The target was a tail assembly chaperone from Streptomycetaceae: MIISYTPAGGDPERYDARTLRTSEASIVARTIDKTWPQVREGLAEDDLDAMRAVVWVLRKRQDPTLRYGDFDPGVDELTTLYDKDEIEDWVDAGFALGLADPDVTVDQVVVALSGAPKSAADPDHARAYIEKCRAEAEAGKAPAGEAVPEMADAPEQTSSSPSTSRISGPSTSDSSPTS

The starting design was a 94-residue minibinder: GEESRKAVFKIIRFLIKFLKILVHLLKKNEEALEENDEYEDEEIKRELSRQRRMLKRMIRNVIELIIEIIEEYGLSDEERREIIEEIIEAIESA

Two binder helices covered a largely helical site. Helix 1 lay against target L97, V104, Q108 and A112. Helix 2 crossed target Y82, W90 and G115, with salt bridges to charged target residues including E45, D46, D89 and K118.

All the structures and effects that follow were computed, and none was measured in an experiment. Each step made replacements in the binder and was compared with the working design, the best one up to that point.

## Step 1: K17M and M54Y

We began with K17, which formed a salt bridge with target D101, and M54, which packed on target D89 and W90. Predicted affinity decreased. M17 made no steady contact, and Y54 kept only D89. Losing either the charge pair or the tryptophan packing could have been responsible.

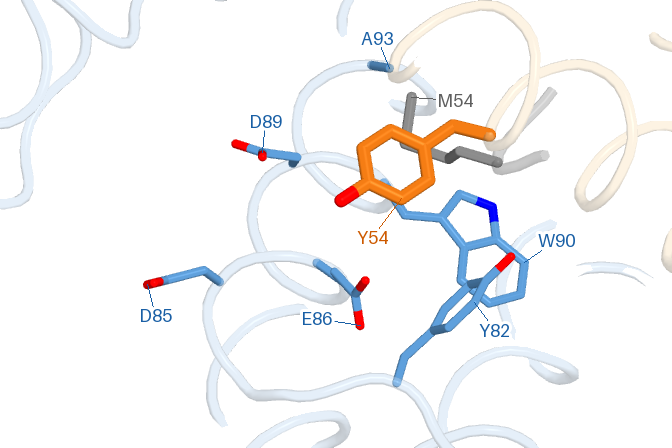
M54Y near target D89 and W90, with the old side chain gray, the new one orange and target residues blue. These views use one predicted model apiece and draw its polar contacts as dashes; only those that persist from model to model count as bonds in the text.

## Step 2: R57Y and M58R

Both old residues rested on target W90, and R57 also reached target Y82, S119 and, by a hydrogen bond, T80. Predicted affinity fell sharply, and the complex could not be modelled with confidence. Perhaps a charge at 58 suited the aromatic surface poorly, or tyrosine could not reproduce arginine's contacts.

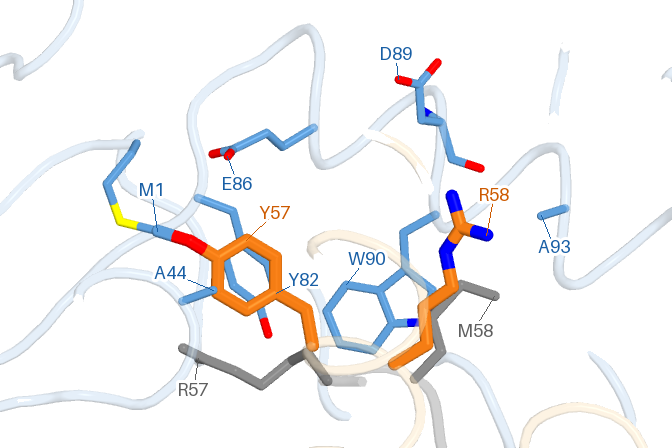
R57Y and M58R near target Y82 and W90.

## Step 3: L15A and R50K

L15 packed on target A112, while R50 paired with target D89. These replacements were expected to reduce affinity. Neither new residue held a steady contact. Alanine was probably too short, and lysine, though still positive, lacks arginine's broad hydrogen-bonding tip.

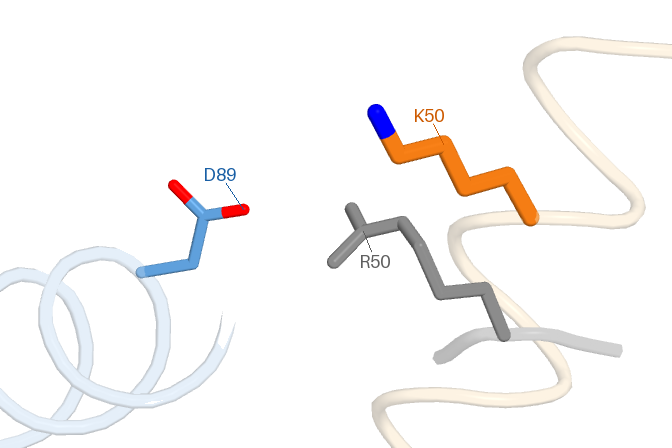
R50K near target D89.

## Step 4: R46L

R46, on helix 2, had no steady partner. With leucine there, predicted affinity increased, and this became the working design. L46 packed on target R40 as the binder shifted, trading some salt bridges for new contacts. Leucine may have helped by putting a nonpolar surface in place of a positive charge near that arginine.

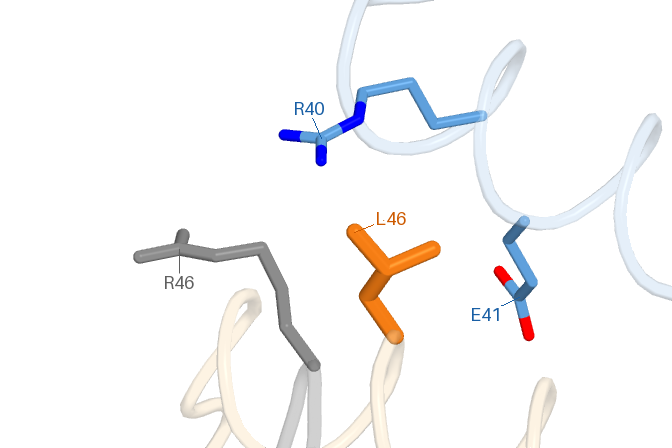
R46L near target R40 and E41.

## Step 5: F14L and A32L

F14 lay across target V104, Q108 and A112, whereas A32 had no regular contact. Predicted affinity was much lower. No reliable binding arrangement emerged, so contacts could not tell us whether losing the ring or adding bulk at 32 mattered more.

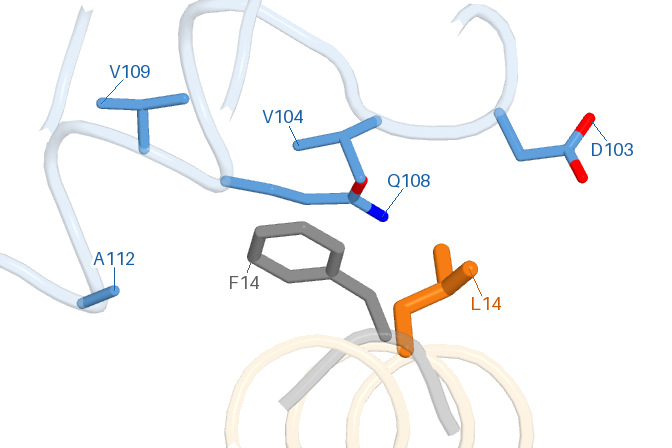
F14L near target V104, Q108 and A112.

## Step 6: F18S and Q51Y

F18 sat on target G98 and A112, and Q51 had no lasting partner. The pair was expected to reduce affinity greatly, and the binder's placement was again uncertain. Glycine and alanine leave room for a large side chain, which serine probably could not fill, although Q51Y may have contributed.

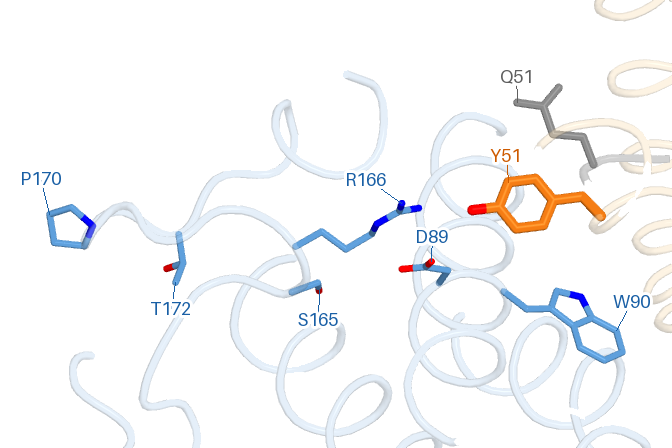
Q51Y near target D89 and W90.

## Step 7: L65P

L65, within helix 2, packed on target V111. Predicted affinity dropped steeply. P65 only grazed target S114 and G115, and the binder moved. Proline cannot donate a backbone hydrogen bond, so it likely distorted the helix.

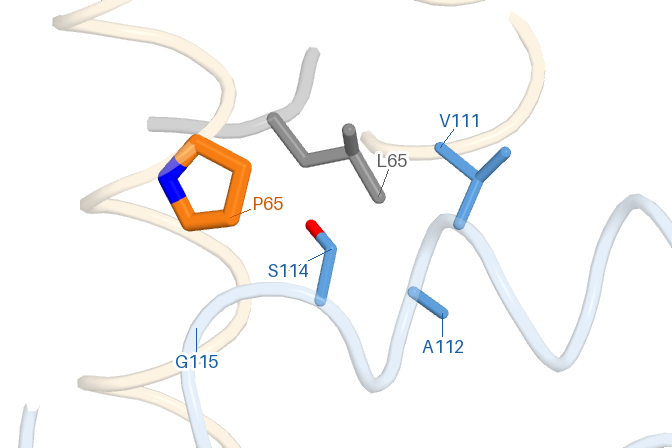
L65P near target V111, S114 and G115.

## Step 8: L15F

Next we returned to L15, on target A112. Phenylalanine gave a far lower predicted affinity. It touched target V111 as well, but the binder shifted and its F18 lost target G98. The ring was probably too bulky, gaining a local contact at the expense of the wider fit.

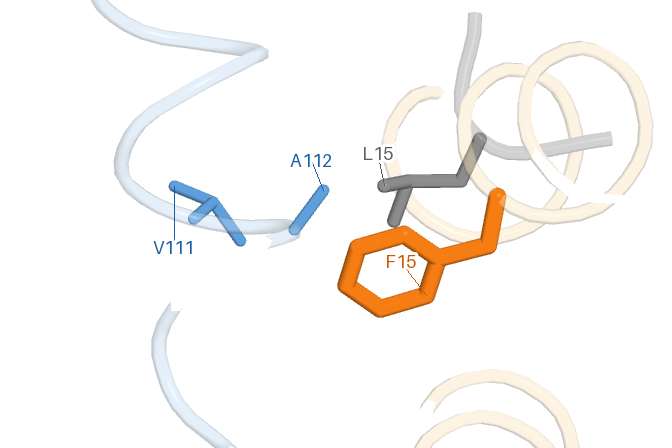
L15F near target V111 and A112.

## Step 9: M58L

M58 packed against target W90. This conservative replacement brought a large decrease in predicted affinity. L58 still touched W90, but the binder repositioned and its E42, K45 and R53 lost contacts. Branched leucine may have been unable to fit where flexible methionine did.

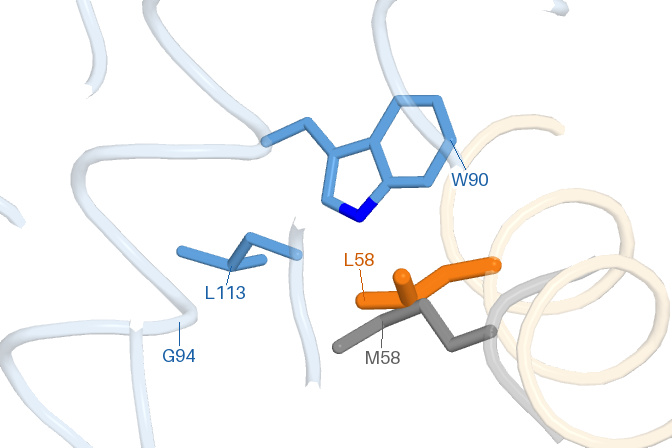
M58L near target W90 and G94.

## Step 10: I11Y and F18M

I11 only brushed target V111, while F18 covered target G98 and A112. Predicted affinity decreased greatly. Y11 packed on target Q108, V111 and A112 and hydrogen-bonded to the backbone, while M18 moved to target L97. Those new contacts apparently did not make up for displacing the binder and losing F18.

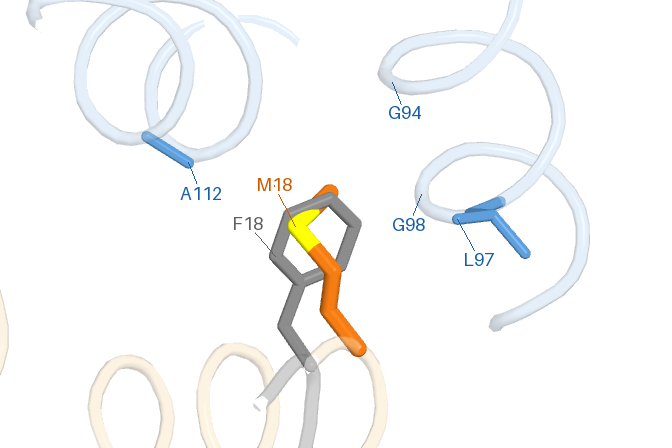
F18M near target L97, G98 and A112.

## Step 11: M54S

M54 packed on target W90 and made a backbone hydrogen bond with target Y82. Serine was expected to reduce affinity substantially. It scarcely reached either residue, and the binder shifted. Tyrosine had also lost W90, suggesting that this position needed a long, adaptable nonpolar chain.

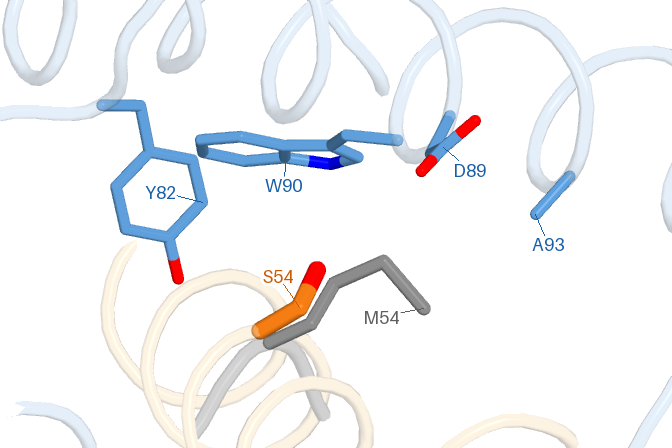
M54S near target Y82 and W90.

## Step 12: L25Q and R53N

L25 touched target L97. R53 had many target partners: M1, A44, D46, T80, Y82 and E86. Predicted affinity was higher, and both replacements entered the working design. Q25 kept L97, N53 hydrogen-bonded to target Y82 and the A44 backbone, and binder I21 gained L97. A compact polar residue may have seated helix 2 better, but neither replacement was tested alone.

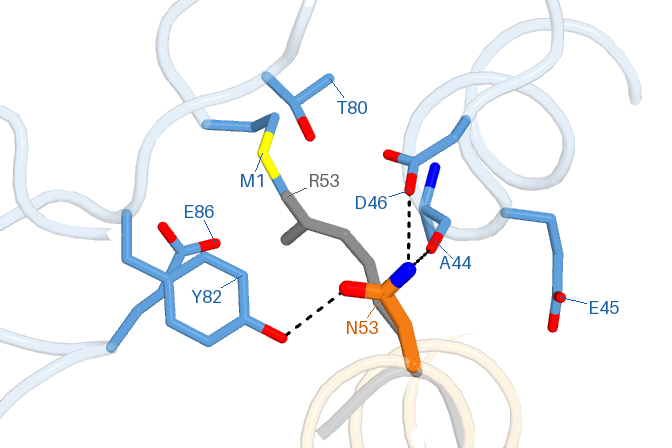
R53N near target A44, D46, Y82 and E86.

## Step 13: F18E and E42V

F18 now covered target G94, G98 and A112, while E42 just skimmed target P37. Predicted affinity was far lower. V42 remained marginal, E18 hardly met target L97 and A112, and binder N61 lost target G115. A carboxylate was probably ill-suited to this nonpolar patch.

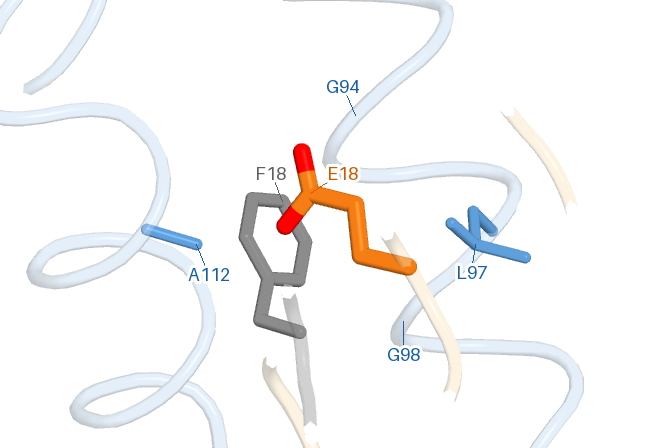
F18E near target G94, L97, G98 and A112.

## Step 14: F14Q and R50Y

F14 still spanned target V104, Q108 and A112, and R50 bridged to target D89. Predicted affinity was essentially unchanged, so the working design stayed. Q14 kept only Q108, while Y50 packed on target E86 and D89 and hydrogen-bonded to the latter. Either both were tolerated or a gain offset a loss.

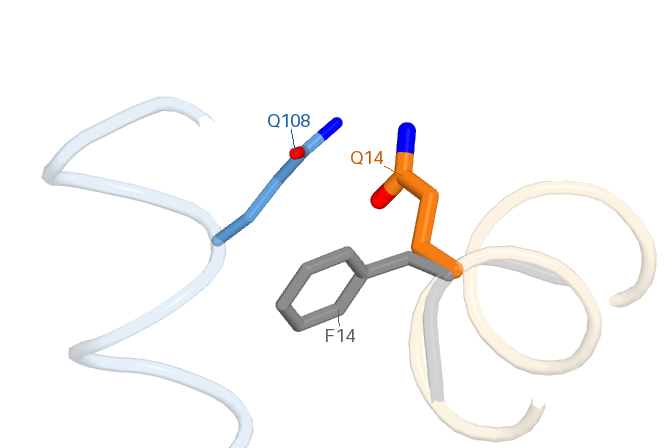
F14Q near target Q108, with the old binder overlaid on the new pose.

## Step 15: F14S and F18M

Here both rings changed, F14 beside target V104, Q108 and A112, and F18 over target G94, G98 and A112. Predicted affinity decreased. S14 retained only Q108, while M18 kept all three partners. Smaller side chains probably covered this surface less completely.

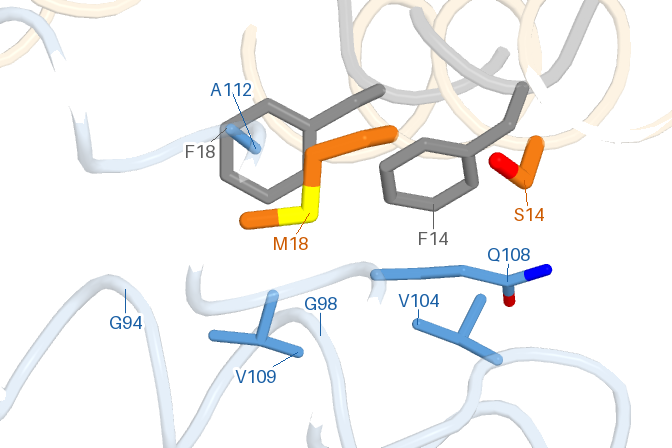
F14S and F18M near target G98, Q108 and A112.

## Step 16: N53M and N61L

N53 hydrogen-bonded to target A44 and Y82, while N61 touched target W90 and bonded to the backbone of target G115. The exchange was expected to reduce affinity. M53 moved to target R40 and E41, and L61 kept only W90. Nonpolar side chains could not make those hydrogen bonds, which likely explained the decline.

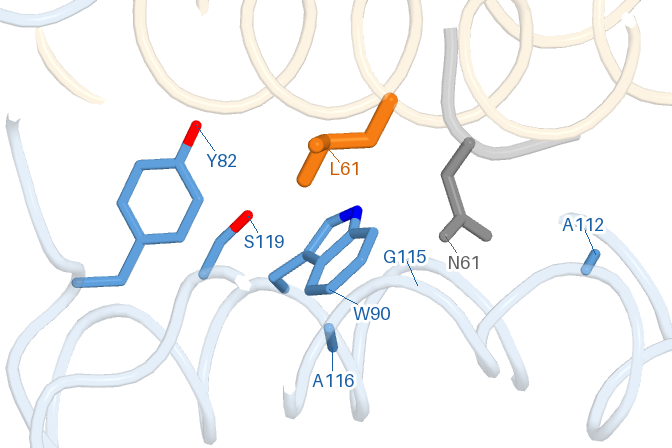
N61L near target W90, G115 and S119.

## Step 17: K28E and K45I

K28 had no steady contact, and K45 paired with target E41. Predicted affinity increased, and both replacements were carried forward. Neither new residue held the target, although binder R57 gained a hydrogen bond to the backbone of target A44. The contacts offered little explanation, and the effect may have been indirect.

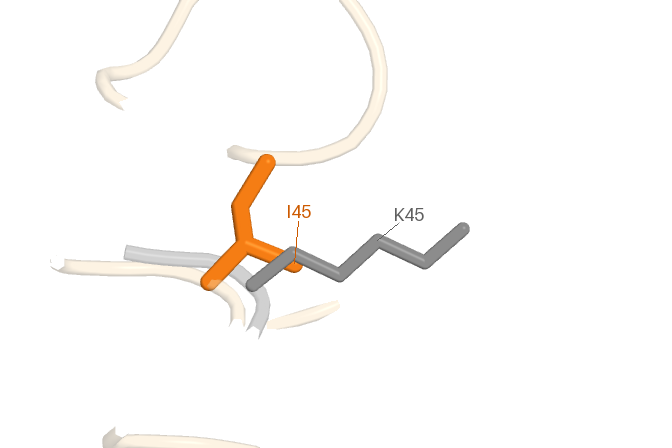
K45I, with the old binder overlaid on the new pose and no target residue close enough to draw.

## Step 18: E47A and I91L

Neither E47, on helix 2, nor I91, on helix 3, touched the target consistently. Predicted affinity stayed about the same, and the pair was not kept. The new residues also lacked steady contacts. Binder R50 left target D89 and approached target R40, at no evident net cost.

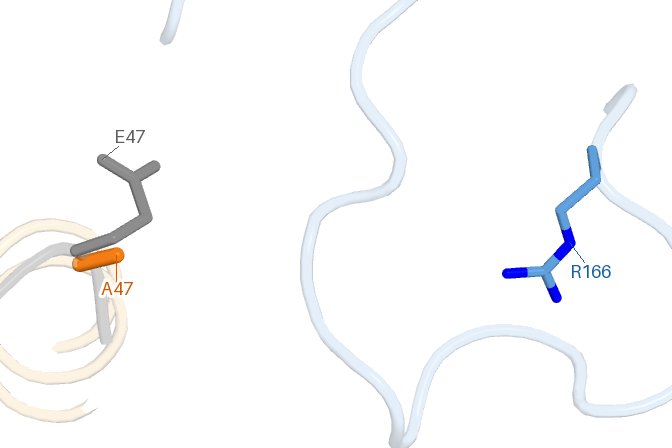
E47A near target R166.

## The design and its target

The best design came from step 17 and carried L25Q, K28E, K45I, R46L and R53N. Its interface was confidently modelled, and its predicted affinity was far higher than at the start.

Its sequence was: GEESRKAVFKIIRFLIKFLKILVHQLKENEEALEENDEYEDEEIILELSRQRNMLKRMIRNVIELIIEIIEEYGLSDEERREIIEEIIEAIESA

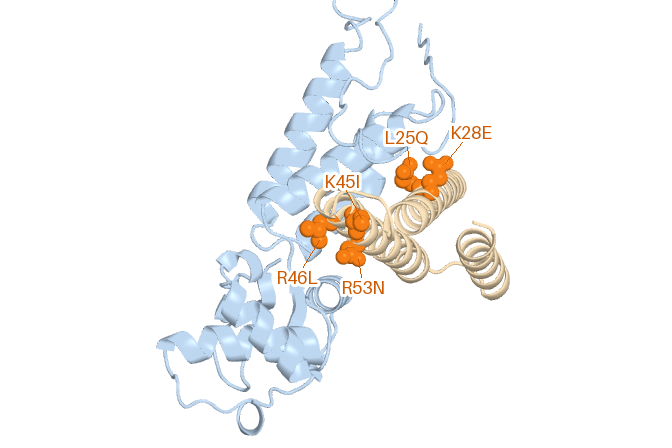
The final complex, with the target pale blue, the binder pale orange and changed side chains as orange spheres.

So what did this target want? The predictions favored two nonpolar anchors. On helix 1, F18 covered target G94, G98 and A112, supported by a medium-sized leucine at 15. Position 14 appeared more forgiving, at least with glutamine accompanied by R50Y. On helix 2, flexible methionines at 54 and 58 packed on target W90 and A93.

Around these anchors, the predictions favored asparagines at binder positions 53 and 61, arginine at 57 reaching target A44, D46, T80 and Y82, and leucine over arginine at 46. Salt bridges lined the rim, including binder K17 with target D101 and binder E68 with target K118, but some were given up as predicted affinity rose.

The predictions argued against proline within helix 2, extra bulk at 15, and shrinking or reshaping the methionines. Every design lacking F18 also fared worse, though each carried a second replacement. Throughout, preserving the fit of these anchors appeared to matter more than adding contacts.